# An 84-residue minibinder against an endonuclease III domain protein

The starting design is a three-helix minibinder that lies against an endonuclease III domain protein from Bacilli, mainly through its second and third helices. All structures and binding effects here are computed, and none is an experimental finding.

Target: MLGTDELYKLLYRHMGPQNWWPADNDIEMMLGAILVQNTRWRNAEIALNQIKEHTHFNPNHILELPIETLQSLIHSSGFYKSKSLTIKTLLTWLARHHFNYQEINERYKAELRKELLSLKGIGSETADVLLVYIFGRIEFIPDSYTEKYMIN

Starting design: QTIEQMNKEEFIQLADDLTIKVKAAKARLEAGKSGLSKKEAKHFIKKADLLLADIKDAKAKGDAYNMNKIIPQVHALMLQVFRQ

In binder helix 2, L50, A53 and D54 gather around target R40. Helix 3 runs from target W41 and E28, met by binder K69, to the acidic target residues E125, D128 and E139, met by binder A76, Q80 and R83. Helix 1 touches target Y145 through K21. This design is the first running best.

## Step 1: I3L and K47N

The I3L/K47N variant is predicted to engage the target far less strongly than the running best. Binder I3, in the N-terminal loop, has no steady contact, and K47 in helix 2 only grazes target V36 and E125. The variant cannot be placed reliably, and these sparse contacts do not explain the loss.

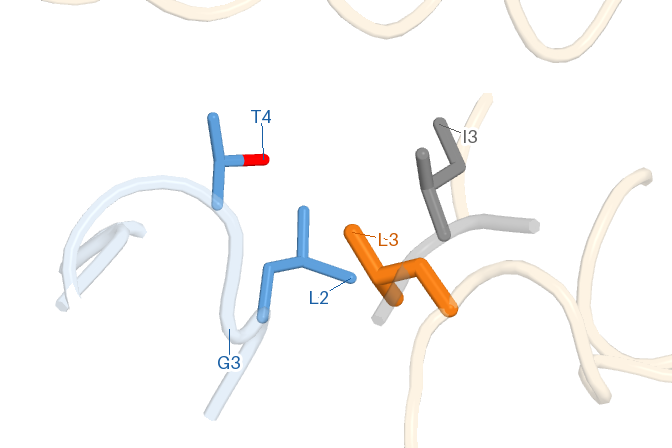
I3L overlaid on the earlier pose near target L2, G3 and T4, with the old side chain gray, the new one orange and target residues blue. The close-ups each come from a single predicted structure, whose polar contacts are dashed; some don't hold up in repeat predictions, and the text doesn't count them.

## Step 2: Q1L and Y65N

This variant shows greatly reduced predicted binding. Binder Y65 in helix 3 hydrogen-bonds to target E28, whereas the shorter asparagine merely brushes target E45. At the previously free binder terminus, L1 gains contact with target L10 and H14. Losing the tyrosine's reach is a plausible cause, though neither change is tested alone.

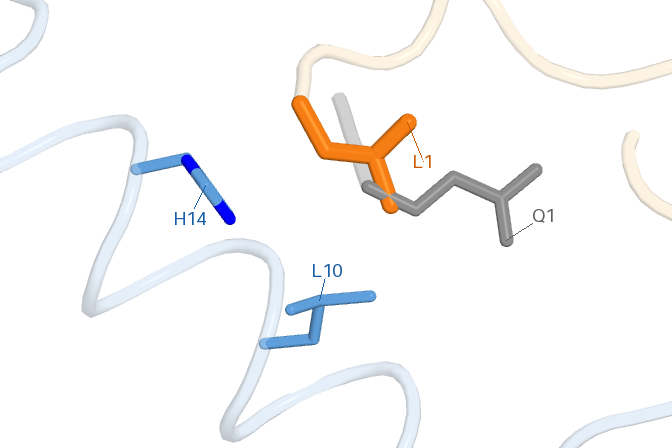
Q1L near target L10 and H14, with the old binder overlaid on the new pose.

## Step 3: A76K and Q80N

Against the running best, A76K with Q80N sharply lowers predicted affinity. In binder helix 3, A76 rests against target E125, while Q80 contacts target S124 and E125 and hydrogen-bonds to D128. No dependable pose emerges. Lysine may be too bulky despite its complementary charge, and asparagine may be too short to keep the bond.

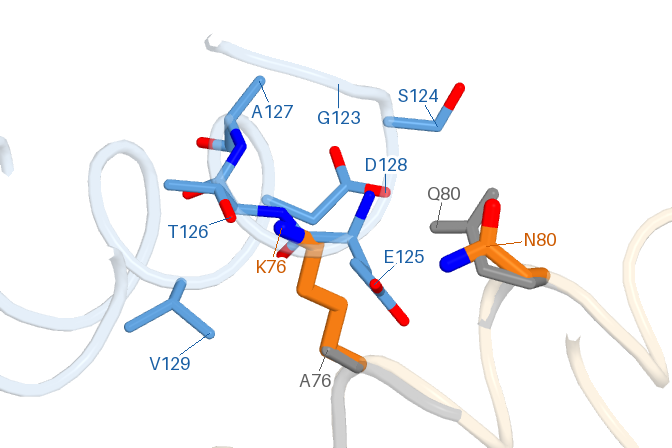
A76K and Q80N overlaid on the earlier pose near target S124, E125 and D128.

## Step 4: L14F and D57L

With L14F and D57L, the modelled binder appears to bind far less tightly. Binder L14 in helix 1 has no steady partner, and D57 in helix 2 lightly touches target R40. Leucine removes a negative charge near that arginine, but without a reliable pose the cause stays open.

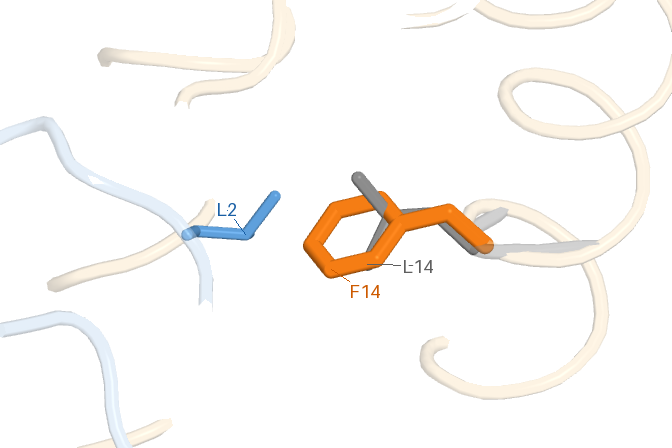
L14F overlaid on the earlier pose near target L2.

## Step 5: T2V and K47N

The T2V/K47N variant is predicted to engage the target much more weakly. Binder T2, in the terminal loop, makes no steady contact, and the variant finds no convincing placement. Both variants carrying K47N fare badly, which suggests that the lysine's charge or reach matters near target E125.

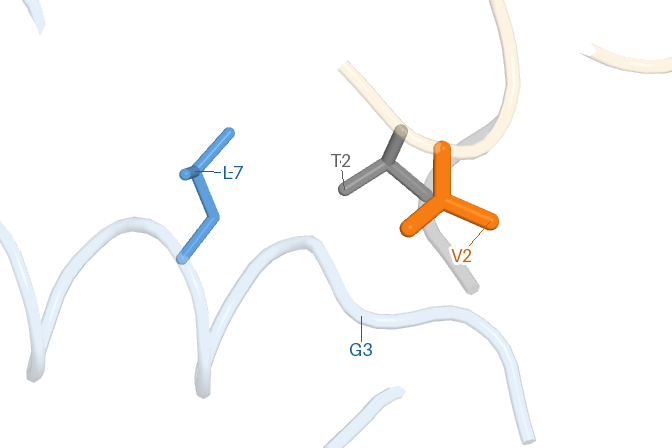
T2V overlaid on the earlier pose near target G3 and L7.

## Step 6: L50M and K69F

This variant shows greatly improved predicted binding and becomes the running best, so both changes carry forward. Binder K69 in helix 3 forms a salt bridge with target E28 and leans on W41. Phenylalanine gives up the bridge but nestles among target E28, M29, G32, W41 and L48, a largely nonpolar site that seems suited to an aromatic ring.

In helix 2, binder M50 keeps leucine's contacts with target N38, T39 and R40. The pose shifts, and target R40 gains a salt bridge with binder D57 while losing its hydrogen bond to the binder A53 backbone. The contacts point toward F69, but the gain belongs to the pair.

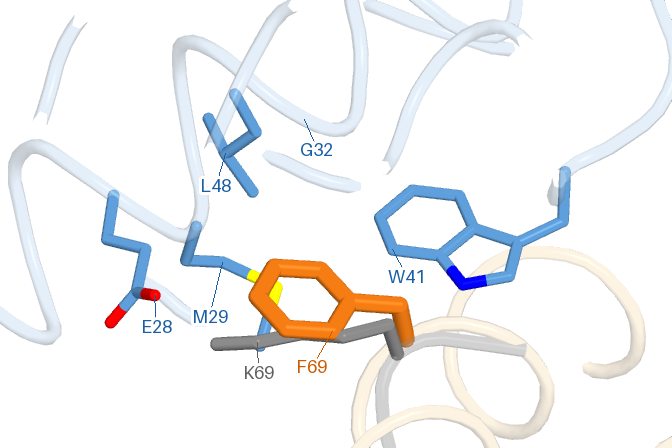
K69F among target E28, M29, G32, W41 and L48, with the old binder overlaid on the new pose.

## Step 7: D54W and R83E

Relative to the running best, D54W with R83E steeply lowers computed affinity. Binder D54 forms a salt bridge with target R40 and hydrogen-bonds to the W41 backbone, while binder R83 pairs with target D128 and E139. The variant has no trustworthy pose. Tryptophan cannot reproduce the carboxylate's bonds, and glutamate would face like charges, so either could be responsible.

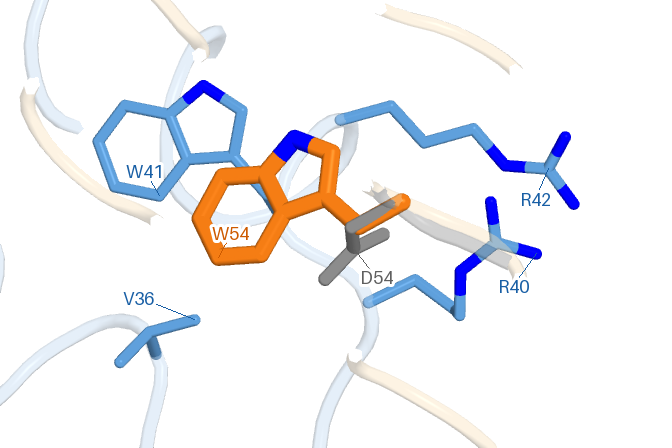
D54W overlaid on the earlier pose near target V36, R40, W41 and R42.

## Step 8: D57S and A76D

With D57S and A76D, the binder is expected to bind far less tightly. Serine cannot keep the salt bridge from binder D57 to target R40, and aspartate at binder position 76 would sit against acidic target E125. Both explanations rest on the earlier pose, since the variant's own is uncertain.

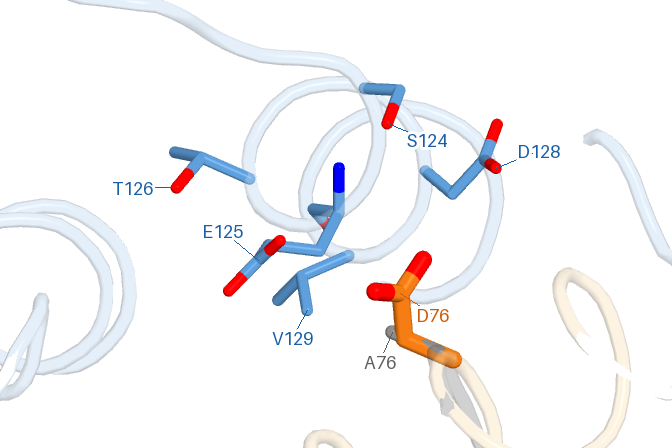
A76D overlaid on the earlier pose near target E125, D128 and V129.

## Step 9: N68L and F82D

This variant shows essentially unchanged predicted binding and is not kept. In helix 3, binder position 68 moves from target L11 to W21. Binder F82 lies against target I141, whereas aspartate hydrogen-bonds to target G3 and T4. The shifted pose adds contacts at target H14 and M15 but sheds some along helix 3, so gains and losses may cancel.

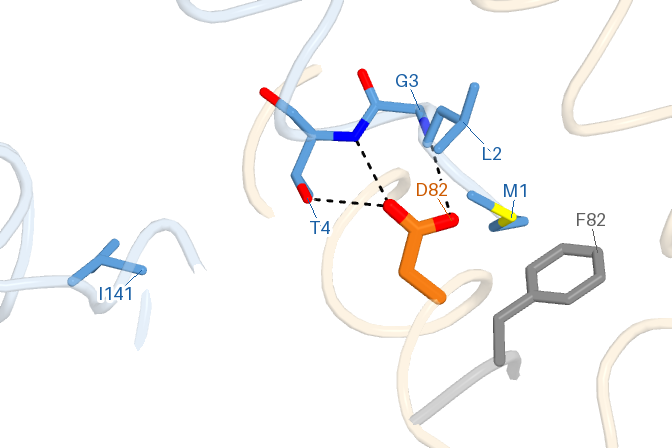
F82D with target G3, T4 and I141.

## Step 10: I20V and K47F

Compared with the running best, I20V with K47F greatly lowers predicted affinity. Binder position 20 in helix 1 has no steady contact before or after. Binder F47 presses against target E125, replacing a positive charge with a nonpolar ring beside a carboxylate. That fits the K47N results, although I20V may contribute.

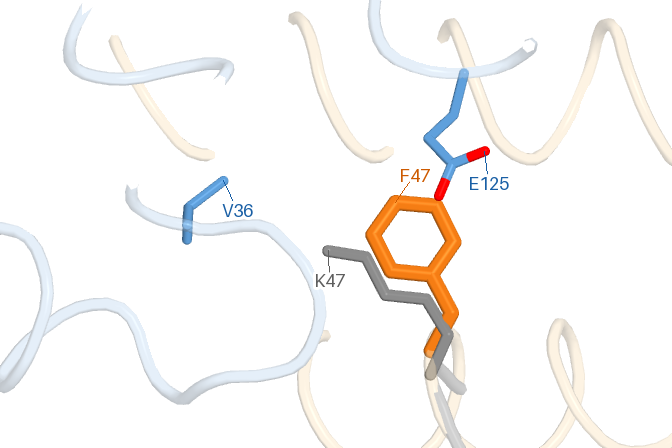
K47F with target V36 and E125.

## Step 11: I3V and D57T

With I3V and D57T, the modelled binder appears to hold the target far less tightly. Binder position 3 loses a faint contact with target L11, and T57 only skims target R40, where aspartate forms a salt bridge. The pose also shifts. Leucine, serine and threonine at 57 all accompany large losses, suggesting that the charge matters, though each comes with another change.

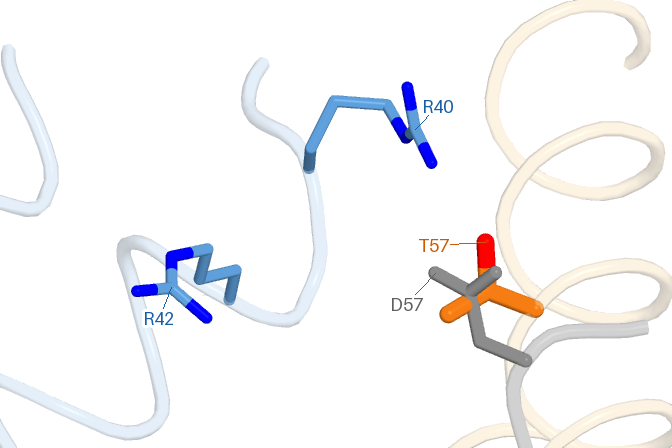
D57T with target R40 and R42.

## Step 12: F82D and Q84I

The F82D/Q84I variant is predicted to engage the target about as strongly as the running best, which stays. The pose shifts, and binder position 82 again trades target I141 for hydrogen bonds to G3 and T4. The binder's last residue remains free of steady contacts. Position 82 apparently accepts either chemistry by finding different partners.

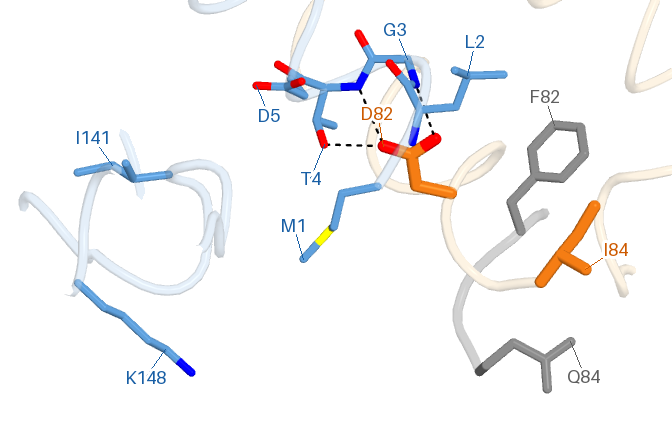
F82D and Q84I with target G3, T4, I141 and K148.

## Step 13: N68K and H75Y

This variant shows about the same predicted binding and is set aside. In helix 3, binder position 68 leaves target L11 for M29 and a backbone hydrogen bond with Y133. Tyrosine at binder position 75 loses histidine's bond to target Y133, keeps the one to the E139 backbone, and contacts Y8, L11, V132 and I138. The new nonpolar contacts bring no evident net benefit.

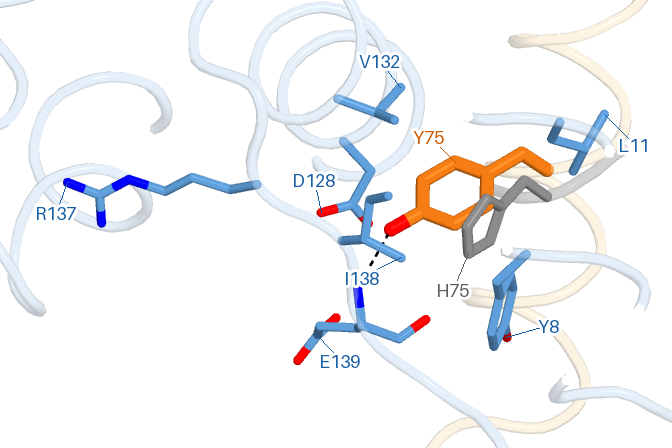
H75Y with target Y8, L11, V132, I138 and E139.

## Step 14: A53S and N66D

A53S with N66D keeps predicted affinity near baseline, and the running best stands. Binder S53 rests on target R40 as alanine does. Binder N66, early in helix 3, hydrogen-bonds to target W41 and E45, while aspartate keeps the W41 bond but brings a like charge near E45. In the shifted pose, a new salt bridge from binder K61 to target E45 may offset that repulsion.

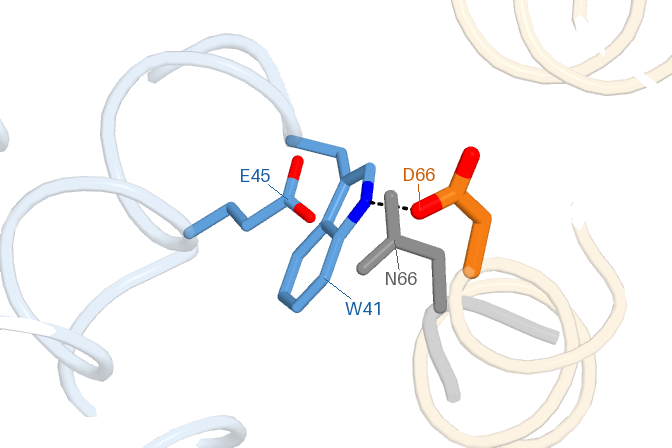
N66D with target W41 and E45.

## Step 15: T2V and R83Y

With T2V and R83Y, the binder is predicted to bind less tightly. The pose shifts, and binder V2 settles against target L10 and H14. Binder Y83 meets target P142 and T146 but forfeits arginine's salt bridges to D128 and E139. Together with the R83E variant, this suggests that the acidic patch prefers a positive partner.

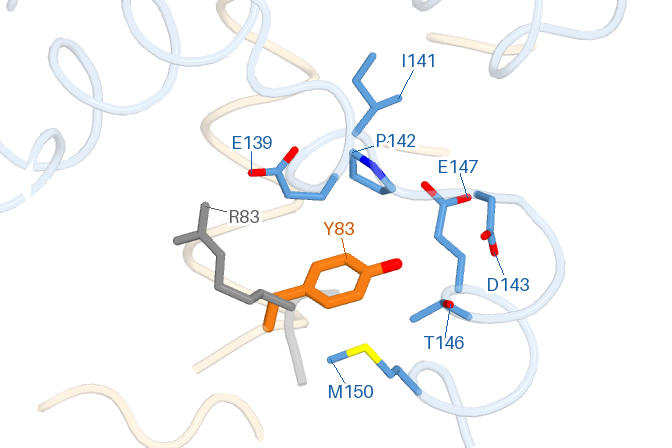
R83Y with target E139, P142 and T146.

## Step 16: D17V and N66A

The D17V/N66A variant is predicted to engage the target more strongly and becomes the running best. In helix 1, binder D17 touches target L2, whereas valine lies against target L7, a better chemical match for a leucine neighbour. Binder A66 keeps contact with target W41 without asparagine's hydrogen bonds, which therefore seem dispensable. Binder R28 gains a hydrogen bond to target Y149, and binder K47 one to the target V36 backbone. The credit cannot be divided between the changes.

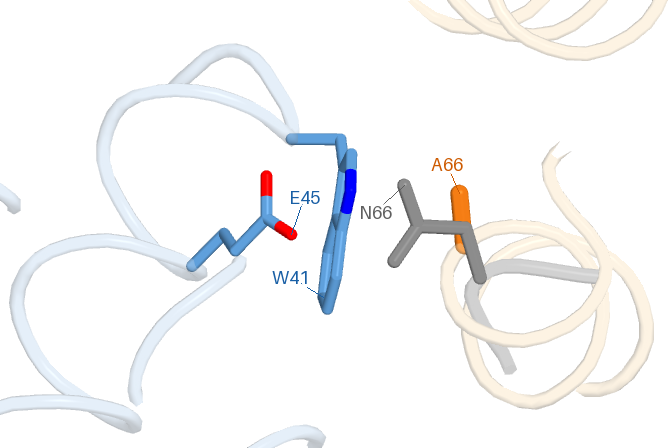
N66A with target W41 and E45.

## Step 17: A24I and F69V

This variant shows greatly reduced predicted binding. Valine at binder position 69 touches target W21 and W41 but no longer reaches E28, G32 or L48. In helix 1, binder I24 keeps target Y149 and exchanges M150 for T146. The hydrogen bonds from binder R28 and K47 also disappear. An underfilled site at 69 is a likely cause, though added bulk at 24 could share the blame.

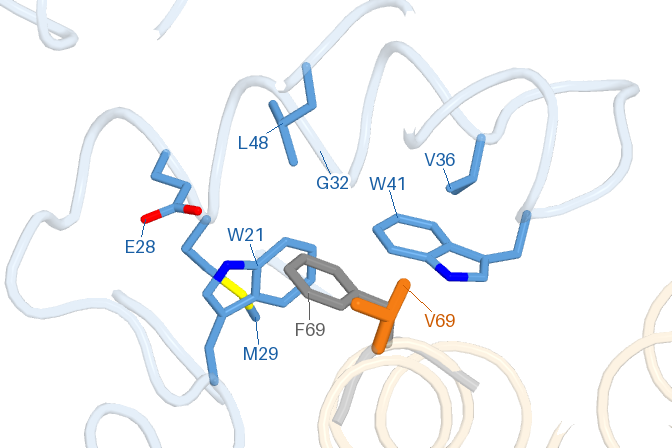
F69V with target W21, E28, G32, W41 and L48.

## The design with D17V, L50M, N66A and K69F

The best of the series is the step 16 variant, which has a confidently modelled interface and is predicted to bind far more strongly than the start.

Final design: QTIEQMNKEEFIQLADVLTIKVKAAKARLEAGKSGLSKKEAKHFIKKADMLLADIKDAKAKGDAYAMNFIIPQVHALMLQVFRQ

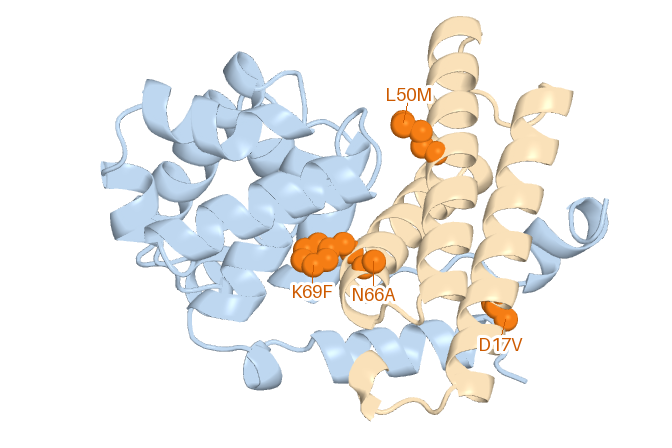
The final complex, with the target pale blue, the binder pale orange and side chains that differ from the start as orange spheres.

## What this target wants from a binder

The predictions favor nonpolar packing flanked by matched charges, although paired changes make each preference an inference. Binder position 69 does best with a large aromatic side chain beside target G32, W41 and L48. Methionine at binder position 50, valine at 17 and alanine at 66 also belong to the favored combinations.

Among the binder's polar residues, the predictions favor aspartates at 54 and 57 facing target R40, lysine at 47 near target V36 and E125, and arginine at 83 facing target D128 and E139. They also favor keeping binder Y65 and Q80, which reach target E28 and D128 with hydrogen bonds.

Binder positions 53, 68, 75, 82 and 84 appear to tolerate the replacements tried. The changes to avoid, on these predictions, are removing or reversing the matched charges, shrinking the side chain at 69, and putting a larger, charged residue in place of binder A76 against target E125.